# Tuning a nanobody against a zinc ribbon protein

The target is a putative zinc ribbon domain-containing protein from Bacteroidota, possibly just one domain of it: MENKIICQSCGMPLDTEAVKGTEKNGLKSNEYCKYCYEDGTFKNPKMNLEDMENNVKNQMKKLELHEYAIQKAVNILPALKRWKSN

The starting binder is a 126-residue nanobody: QVQLVESGGGSVQAGGSLRLSCAASGNTSSIFYVGWFRQAPGKEREGVAALDTSDGITYYADSVKGRFTVSLDNAKNTVYLQMNSLKPEDTALYYCAAVVKDGDSWYYGFPAKKYWGQGTQVTVSA

Predicted starting complex, target first:
């Protein structure tokens, strides 16, 4: 079984402790990456789902990833915990 | 904090094969995507093949699908591009690039950085 833990805000794989964010008590988050979430709060709290979709798309285009890889990354965003409840 | 060294380029007749290597060093555990790109004289750089290291899914440009195969040797931190049935149109400078999730650049919740190799020349003669 190949379950991958991914950031529930941006979809980044959380496969090392170094990329995990932190809860208010200092423990590593198993739900959010350090680039989205620190000290129990989102670093980009005003961002909505559409903003995150555009950000992921634009950043992956700058990195010249294959279009199918980009679409895959964008398509998972609506199902992530941060964005599900709108 | 990732270094990439390509090797394996050279000259070959049409129909021949070459295998390119892209050896990674440094913080290789942060790599989540490795791509092969090429640039022929007078053309824009194009993506050729790529590997998502988190799930093993590979991607190919239509012009090379069925002829090129990308693969990973985790023990050696090396990505290969096997190029078969080479055509003169495949002549180009070939680059590998690695995308890491723990780069120095943070931007709107997608913190990734791309590192490039120096490139290796592939020349296919008729």
């Amino acid at each position: 079984m190949e379950n991958k833990i991914i950031c529930q805000s941006c979809g980044m794989p959380l496969d090392t402790e170094a990329v995990k964010g932190t809860e208010k008590n200092g423990l590593k988050s198993n739900e959010y990456c350090k680039y989205c979430y620190e000290d129990g709060t989102f670093k980009n709290p005003k961002m909505n789902l559409e903003d995150m979709e555009n950000n992921v798309k634009n950043q992956m285009k700058k990195l010249e990833l294959h279009e199918y890889a980009i679409q895959k990354a964008v398509n998972i965003l609506p199902a992530l915990k941060r964005w599900k409840s709108n | 904090q990732v270094q990439l060294v390509e090797s394996g380029g050279g000259s070959v007749q049409a129909g021949g094969s070459l295998r390119l290597s892209c050896a990674a060093s440094g913080n290789t555990s942060s790599i989540f995507y490795v791509g092969w790109f090429r640039q022929a004289p007078g053309k824009e750089r194009e993506g050729v093949a790529a590997l998502d290291t988190s799930d093993g899914i590979t991607y190919y440009a239509d012009s090379v699908k069925g002829r090129f195969t990308v693969s990973l040797d985790n023990a050696k931190n090396t990505v290969y591009l096997q190029m078969n049935s080479l055509k003169p149109e495949d002549t180009a400078l070939y680059y590998c690039a690695a995308v890491v999730k723990d780069g120095d650049s943070w931007y709107y919740g997608f913190p990734a950085k791309k590192y490039w190799g120096q490139g290796t020349q592939v020349t296919v003669s008729a």

Numbering runs sequentially along each chain, without an antibody scheme. Structures and outcomes are all computed, reflecting how favorably a prediction rates each interface rather than any measurement.

The site spans the target's loops and helices. The binder's CDR3 lies against target Met12, Tyr35, Met47, Met60 and Leu63. CDR1 and CDR2 meet the target's Leu65 to Lys72 stretch, and binder Arg45 and Lys114 form salt bridges with target Glu64. Each variant is compared with the incumbent, the best design so far.

## 1. Positions 55, 59 and 108

Changing Asp55 to Gln, Tyr59 to Asp and Tyr108 to Gln gives a far poorer predicted binder, with no reliable pose. Asp55 and Tyr59 in CDR2 both held target Lys72, while Tyr108 in CDR3 rested on target Met47 and Asn55. Losing a salt bridge and two rings together may be too much.

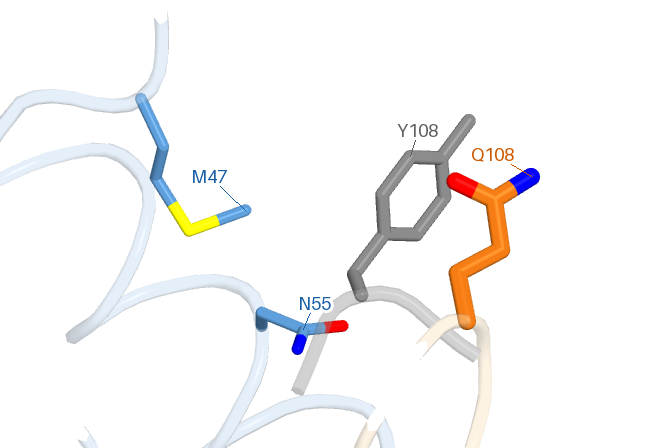
Tyr108 to Gln beside target Met47 and Asn55, with the old side chain gray, the new one orange and target residues blue. Dashes in these pictures mark polar contacts in a single prediction; a bond that most other predictions lack is treated as absent in the text.

## 2. Positions 54, 103 and 113

With Ser54 to Phe, Gly103 to Leu and Lys113 to Arg, the variant is a far better predicted binder and becomes the incumbent. Ser54 in CDR2 had no lasting contact, whereas Phe lies against target Lys4, Ile6 and Pro13 and makes a backbone hydrogen bond to Lys4. Leu103 reaches target Ala18 and Val19; position 113 stays peripheral. Added nonpolar contact probably helps, though no replacement is isolated.

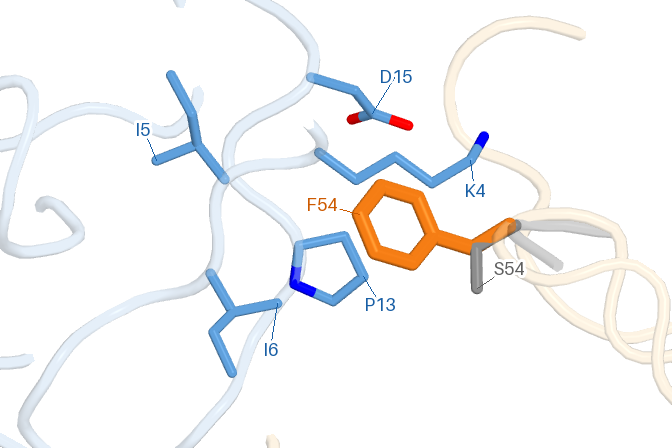
Ser54 to Phe near target Lys4, Ile6 and Pro13.

## 3. Positions 33, 103 and 110

Tyr33 to Asn, Leu103 to Phe and Phe110 to Met make a far poorer predicted binder that finds no dependable pose. Tyr33 in CDR1 touched target Leu65 and hydrogen-bonded to the His66 backbone, which shorter Asn may not reach. Phe110 in CDR3 sat against target Met12, Val56 and Met60.

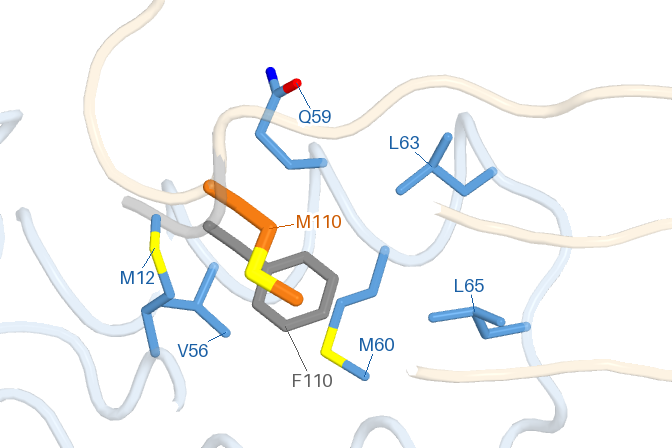
Phe110 to Met among target Met12, Val56 and Met60.

## 4. Position 57

Ile57 to Thr yields a comparable predicted binder, so the incumbent stays. This CDR2 position trades packing against target Lys72 for a hydrogen bond to it, apparently an even exchange.

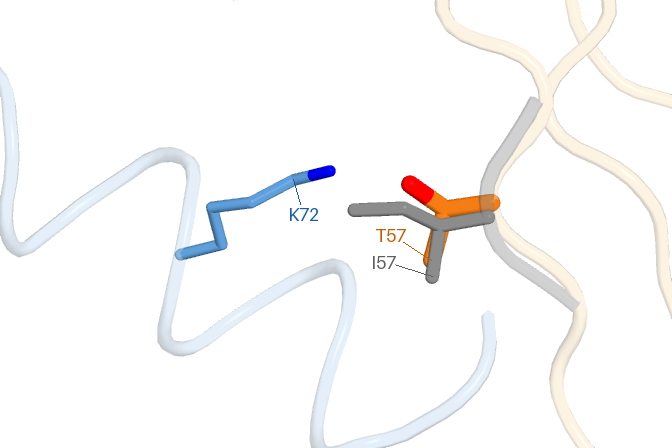
Ile57 to Thr beside target Lys72.

## 5. Positions 101, 110 and 112

Three CDR3 replacements, Lys101 to Ser, Phe110 to His and Ala112 to Gly, produce a much poorer predicted binder. Ser loses the salt bridge to target Asp15 and the packing on Met12 and Val19. His, more polar than Phe, gives up the target's methionines, and Gly112 loses a backbone hydrogen bond to target Gln59.

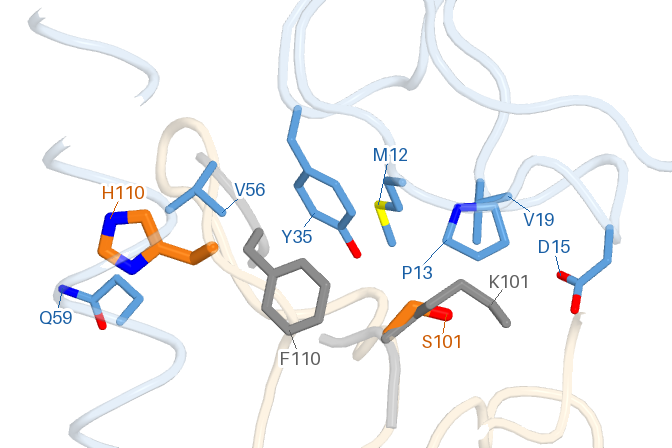
Phe110 to His and Lys101 to Ser near target Met12, Asp15 and Gln59.

## 6. Position 108

Tyr108 to Thr is a better predicted binder and takes over as incumbent. Tyr lay against target Lys43, Asn44 and Met47, hydrogen-bonding to the Lys43 backbone. Thr keeps the latter two contacts, adds Cys36, and hydrogen-bonds to Asn44 and the Tyr35 backbone. A compact hydroxyl side chain seems to fit these loops more closely.

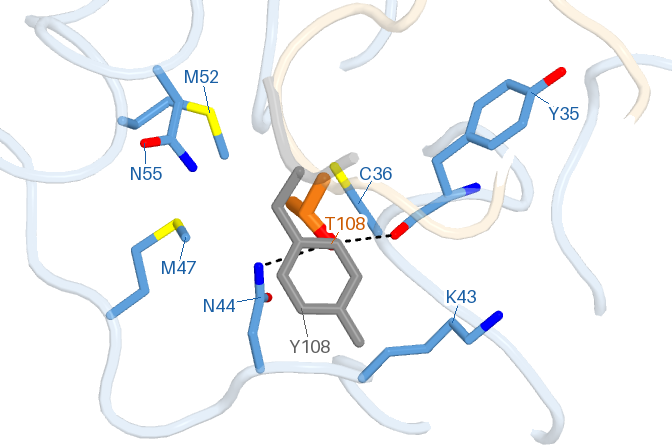
Tyr108 to Thr among target Tyr35, Cys36, Asn44 and Met47.

## 7. Positions 103, 108 and 111

A poorer predicted binder results from Leu103 to Val, Thr108 to Tyr and Pro111 to Phe. The restored Tyr makes no stable contact, and Phe111 keeps target Tyr35 but swaps Met12 for Gln59. Removing proline's rigidity may also reshape CDR3.

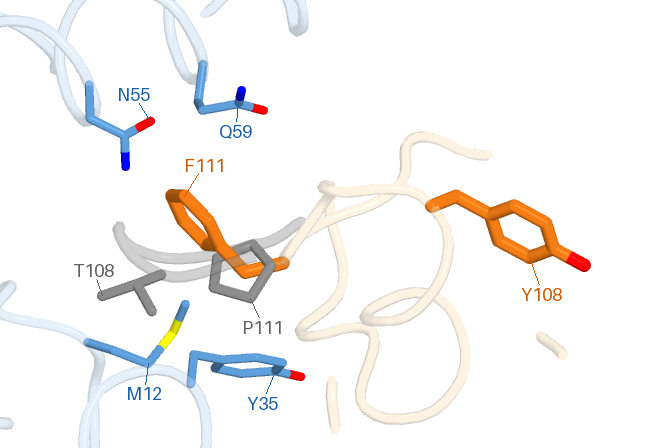
Thr108 to Tyr and Pro111 to Phe near target Met12, Tyr35 and Gln59, with the old binder overlaid on the new pose.

## 8. Positions 54, 59 and 110

Phe54 to Arg, Tyr59 to Leu and Phe110 to Leu leave a far poorer predicted binder without a trustworthy pose. Three interface rings disappear at once. Arg also brings positive charge near target Lys4, and Leu59 cannot hydrogen-bond to target Lys72.

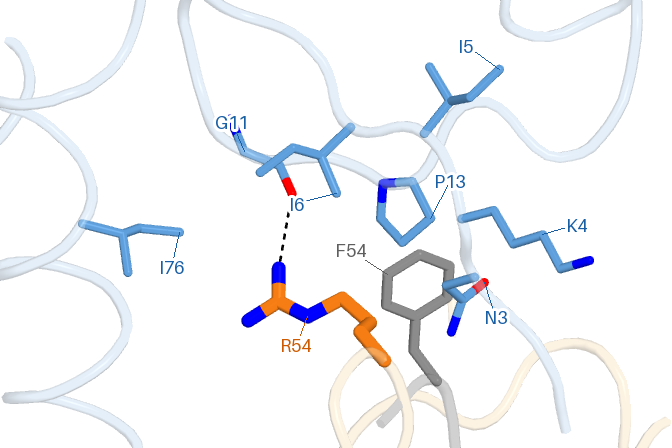
Phe54 to Arg near target Lys4, Ile6 and Pro13.

## 9. Positions 29, 113 and 114

The variant with Ser29 to Thr, Arg113 to Val and Lys114 to His is a far poorer predicted binder, and its placement is uncertain. The first two positions only grazed the target. Suspicion falls on CDR3's Lys114, which paired with target Glu64 and hydrogen-bonded to the Leu63 backbone.

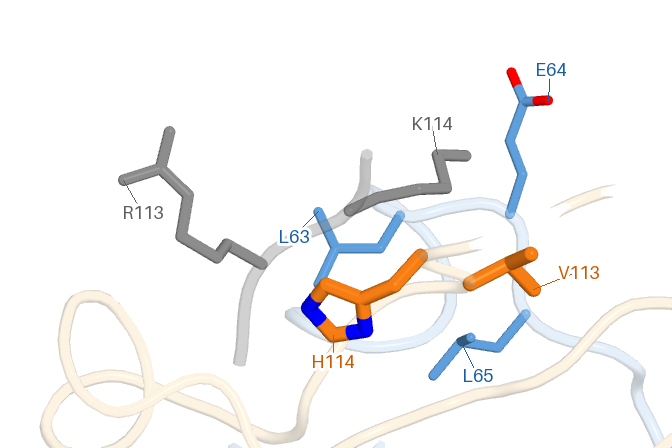
Lys114 to His and Arg113 to Val beside target Leu63 and Glu64.

## 10. Positions 59, 99 and 110

Combining Tyr59 to Thr, Val99 to Tyr and Phe110 to Trp gives a much poorer predicted binder. Both enlarged CDR3 residues gain contacts. However, Thr59 retains only target Tyr68, losing His66, Ala69 and Lys72, and binder Tyr33 loses its hydrogen bond to target His66. Those losses may outweigh the gains.

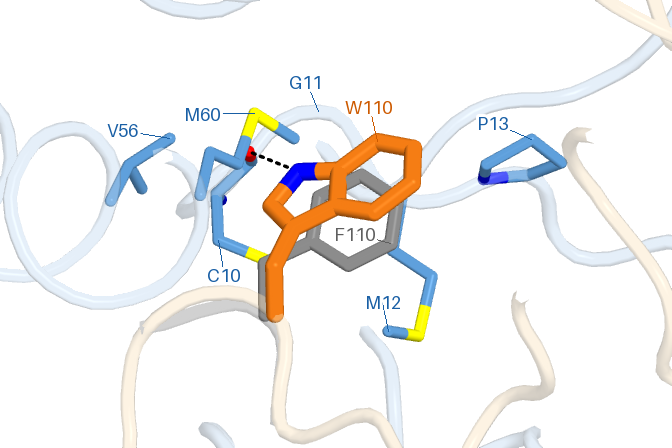
Phe110 to Trp among target Cys10, Met12, Val56 and Met60.

## 11. Position 114

Lys114 to Leu makes a poorer predicted binder. Leu still touches target Leu63 and Glu64 but forms neither the hydrogen bond nor the salt bridge, suggesting that lysine's charged tip matters.

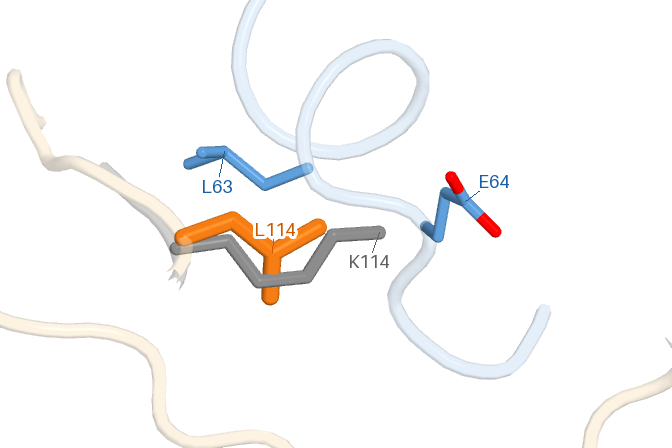
Lys114 to Leu beside target Leu63 and Glu64.

## 12. Positions 103, 105 and 110

With Leu103 to Ile, Ser105 to Tyr and Phe110 to Arg, the nanobody is a far poorer predicted binder. Tyr105 merely brushes target Tyr35, as Ser did. Arg110 drops Phe's contacts with target Gly11, Met12, Pro13 and Met60, plausibly because charge suits this nonpolar patch badly.

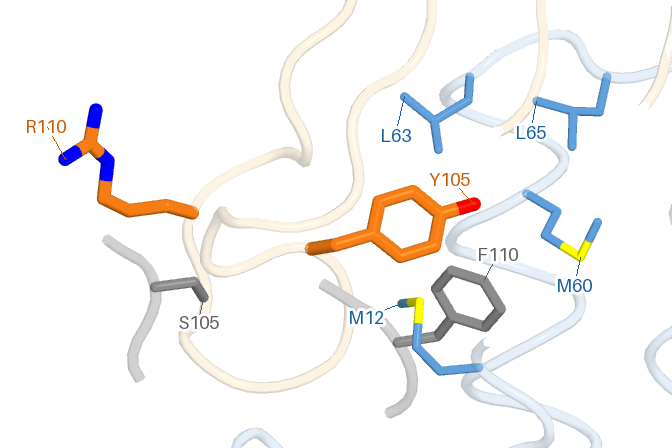
Phe110 to Arg and Ser105 to Tyr with target Met12 and Met60, the old binder overlaid on the new pose.

## 13. Positions 59, 103 and 113

Tyr59 to Ile, Leu103 to Tyr and Arg113 to Gly add up to a far poorer predicted binder with no settled pose. Ile lacks the ring that spanned target His66, Tyr68 and Ala69, and the hydroxyl for Lys72. The CDR3 replacements could contribute too.

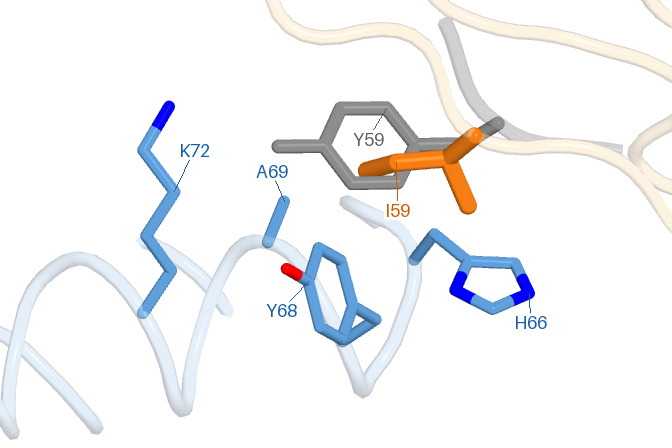
Tyr59 to Ile near target His66, Tyr68, Ala69 and Lys72.

## 14. Positions 105, 109 and 113

Changing Ser105 to Asn, Gly109 to Ser and Arg113 to Met yields a much poorer predicted binder. Ser109 gains a hydrogen bond to target Asn55, but neighboring Thr108 loses its bonds to target Tyr35 and Asn44. CDR3 may need glycine's small size or flexibility here.

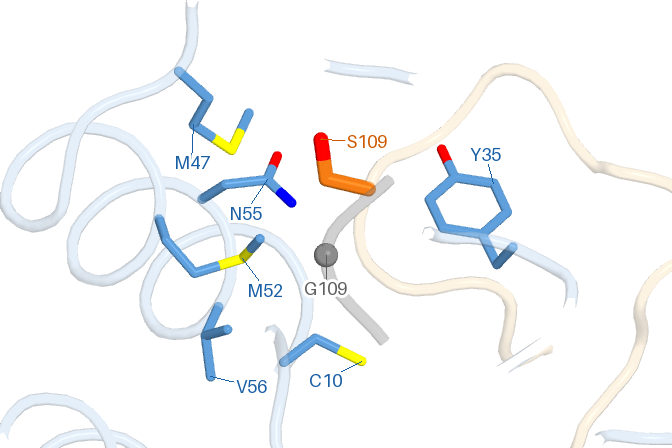
Gly109 to Ser near target Tyr35 and Asn55.

## 15. Position 110

Phe110 to Trp alone is an equivalent predicted binder, leaving the incumbent in place. Trp keeps Phe's partners and adds target Cys10 and Val56, while binder Pro111 loses target Met12. The larger ring appears tolerated, which points to the other replacements in variant 10.

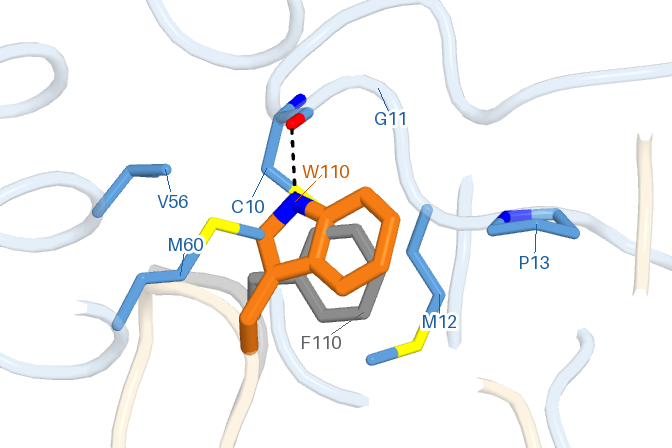
Phe110 to Trp against target Cys10, Met12, Pro13 and Met60.

## 16. Positions 33, 54 and 103

A far poorer predicted binder, with no credible pose, follows from Tyr33 to Thr, Phe54 to Trp and Leu103 to Phe. Thr is probably too short to reach target Leu65 and His66, and Trp may crowd target Ile6 and Pro13.

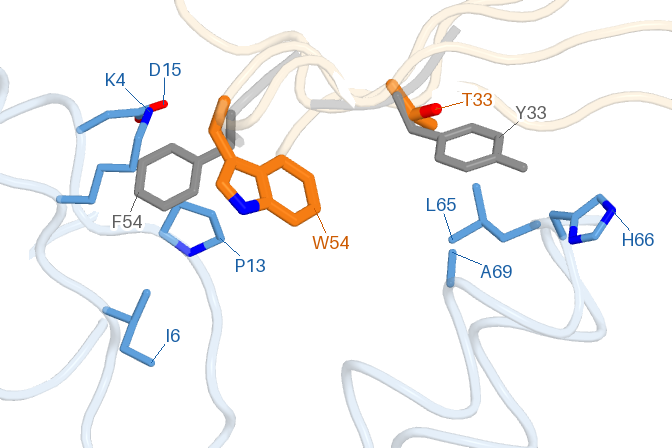
Phe54 to Trp and Tyr33 to Thr near target Ile6, Pro13, Leu65 and His66.

## 17. Positions 57, 102 and 103

Ile57 to Thr, Asp102 to Glu and Leu103 to Gly give a better predicted binder, the new incumbent. Thr57 hydrogen-bonds to target Lys72, though that brought no gain in variant 4. Gly103 takes over Asp102's backbone hydrogen bond to target Tyr35, which Glu102 hardly touches, while Thr108 loses two hydrogen bonds. The contacts do not clearly explain the improvement.

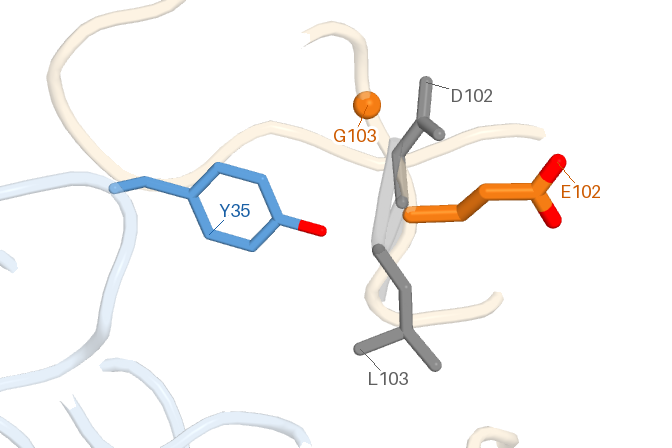
Leu103 to Gly and Asp102 to Glu beside target Tyr35, with the old binder overlaid on the new pose.

## What this target wants

Variant 17 is the best overall, a far better predicted binder than the start, with a confidently modelled interface. It carries Phe54, Thr57, Glu102, Thr108 and Arg113, with position 103 back to Gly.

Its sequence is: QVQLVESGGGSVQAGGSLRLSCAASGNTSSIFYVGWFRQAPGKEREGVAALDTFDGTTYYADSVKGRFTVSLDNAKNTVYLQMNSLKPEDTALYYCAAVVKEGDSWYTGFPARKYWGQGTQVTVSA

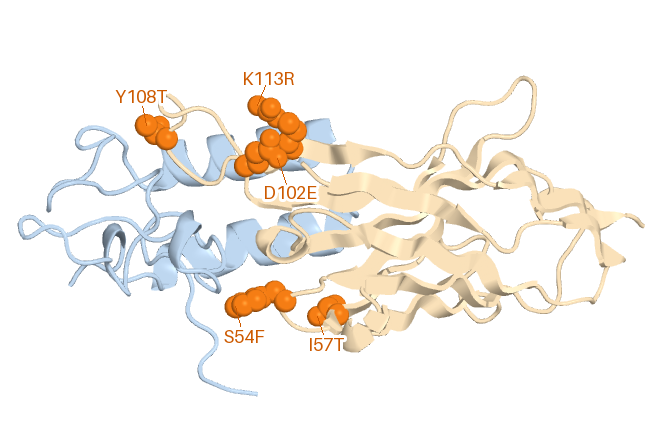
The final complex, with the target pale blue, the binder pale orange and side chains that differ from the start as orange spheres.

The predictions favor aromatic binder residues at four places: Phe54 on target Ile6 and Pro13, Phe or Trp at 110 on target Met12 and Met60, and Tyr33 and Tyr59 around target His66. Apart from the Phe and Trp comparison at 110, that evidence comes from combined replacements.

The favored design also matches charges, with binder Asp52 and Asp55 facing target Lys72, Lys101 facing target Asp15, and Arg45 and Lys114 facing target Glu64. Single replacements support Lys over Leu at 114 and Thr over Tyr at 108.

The predictions argue against removing those rings or salt bridges and, more tentatively, against polar residues at 110 or replacing Gly109 or Pro111.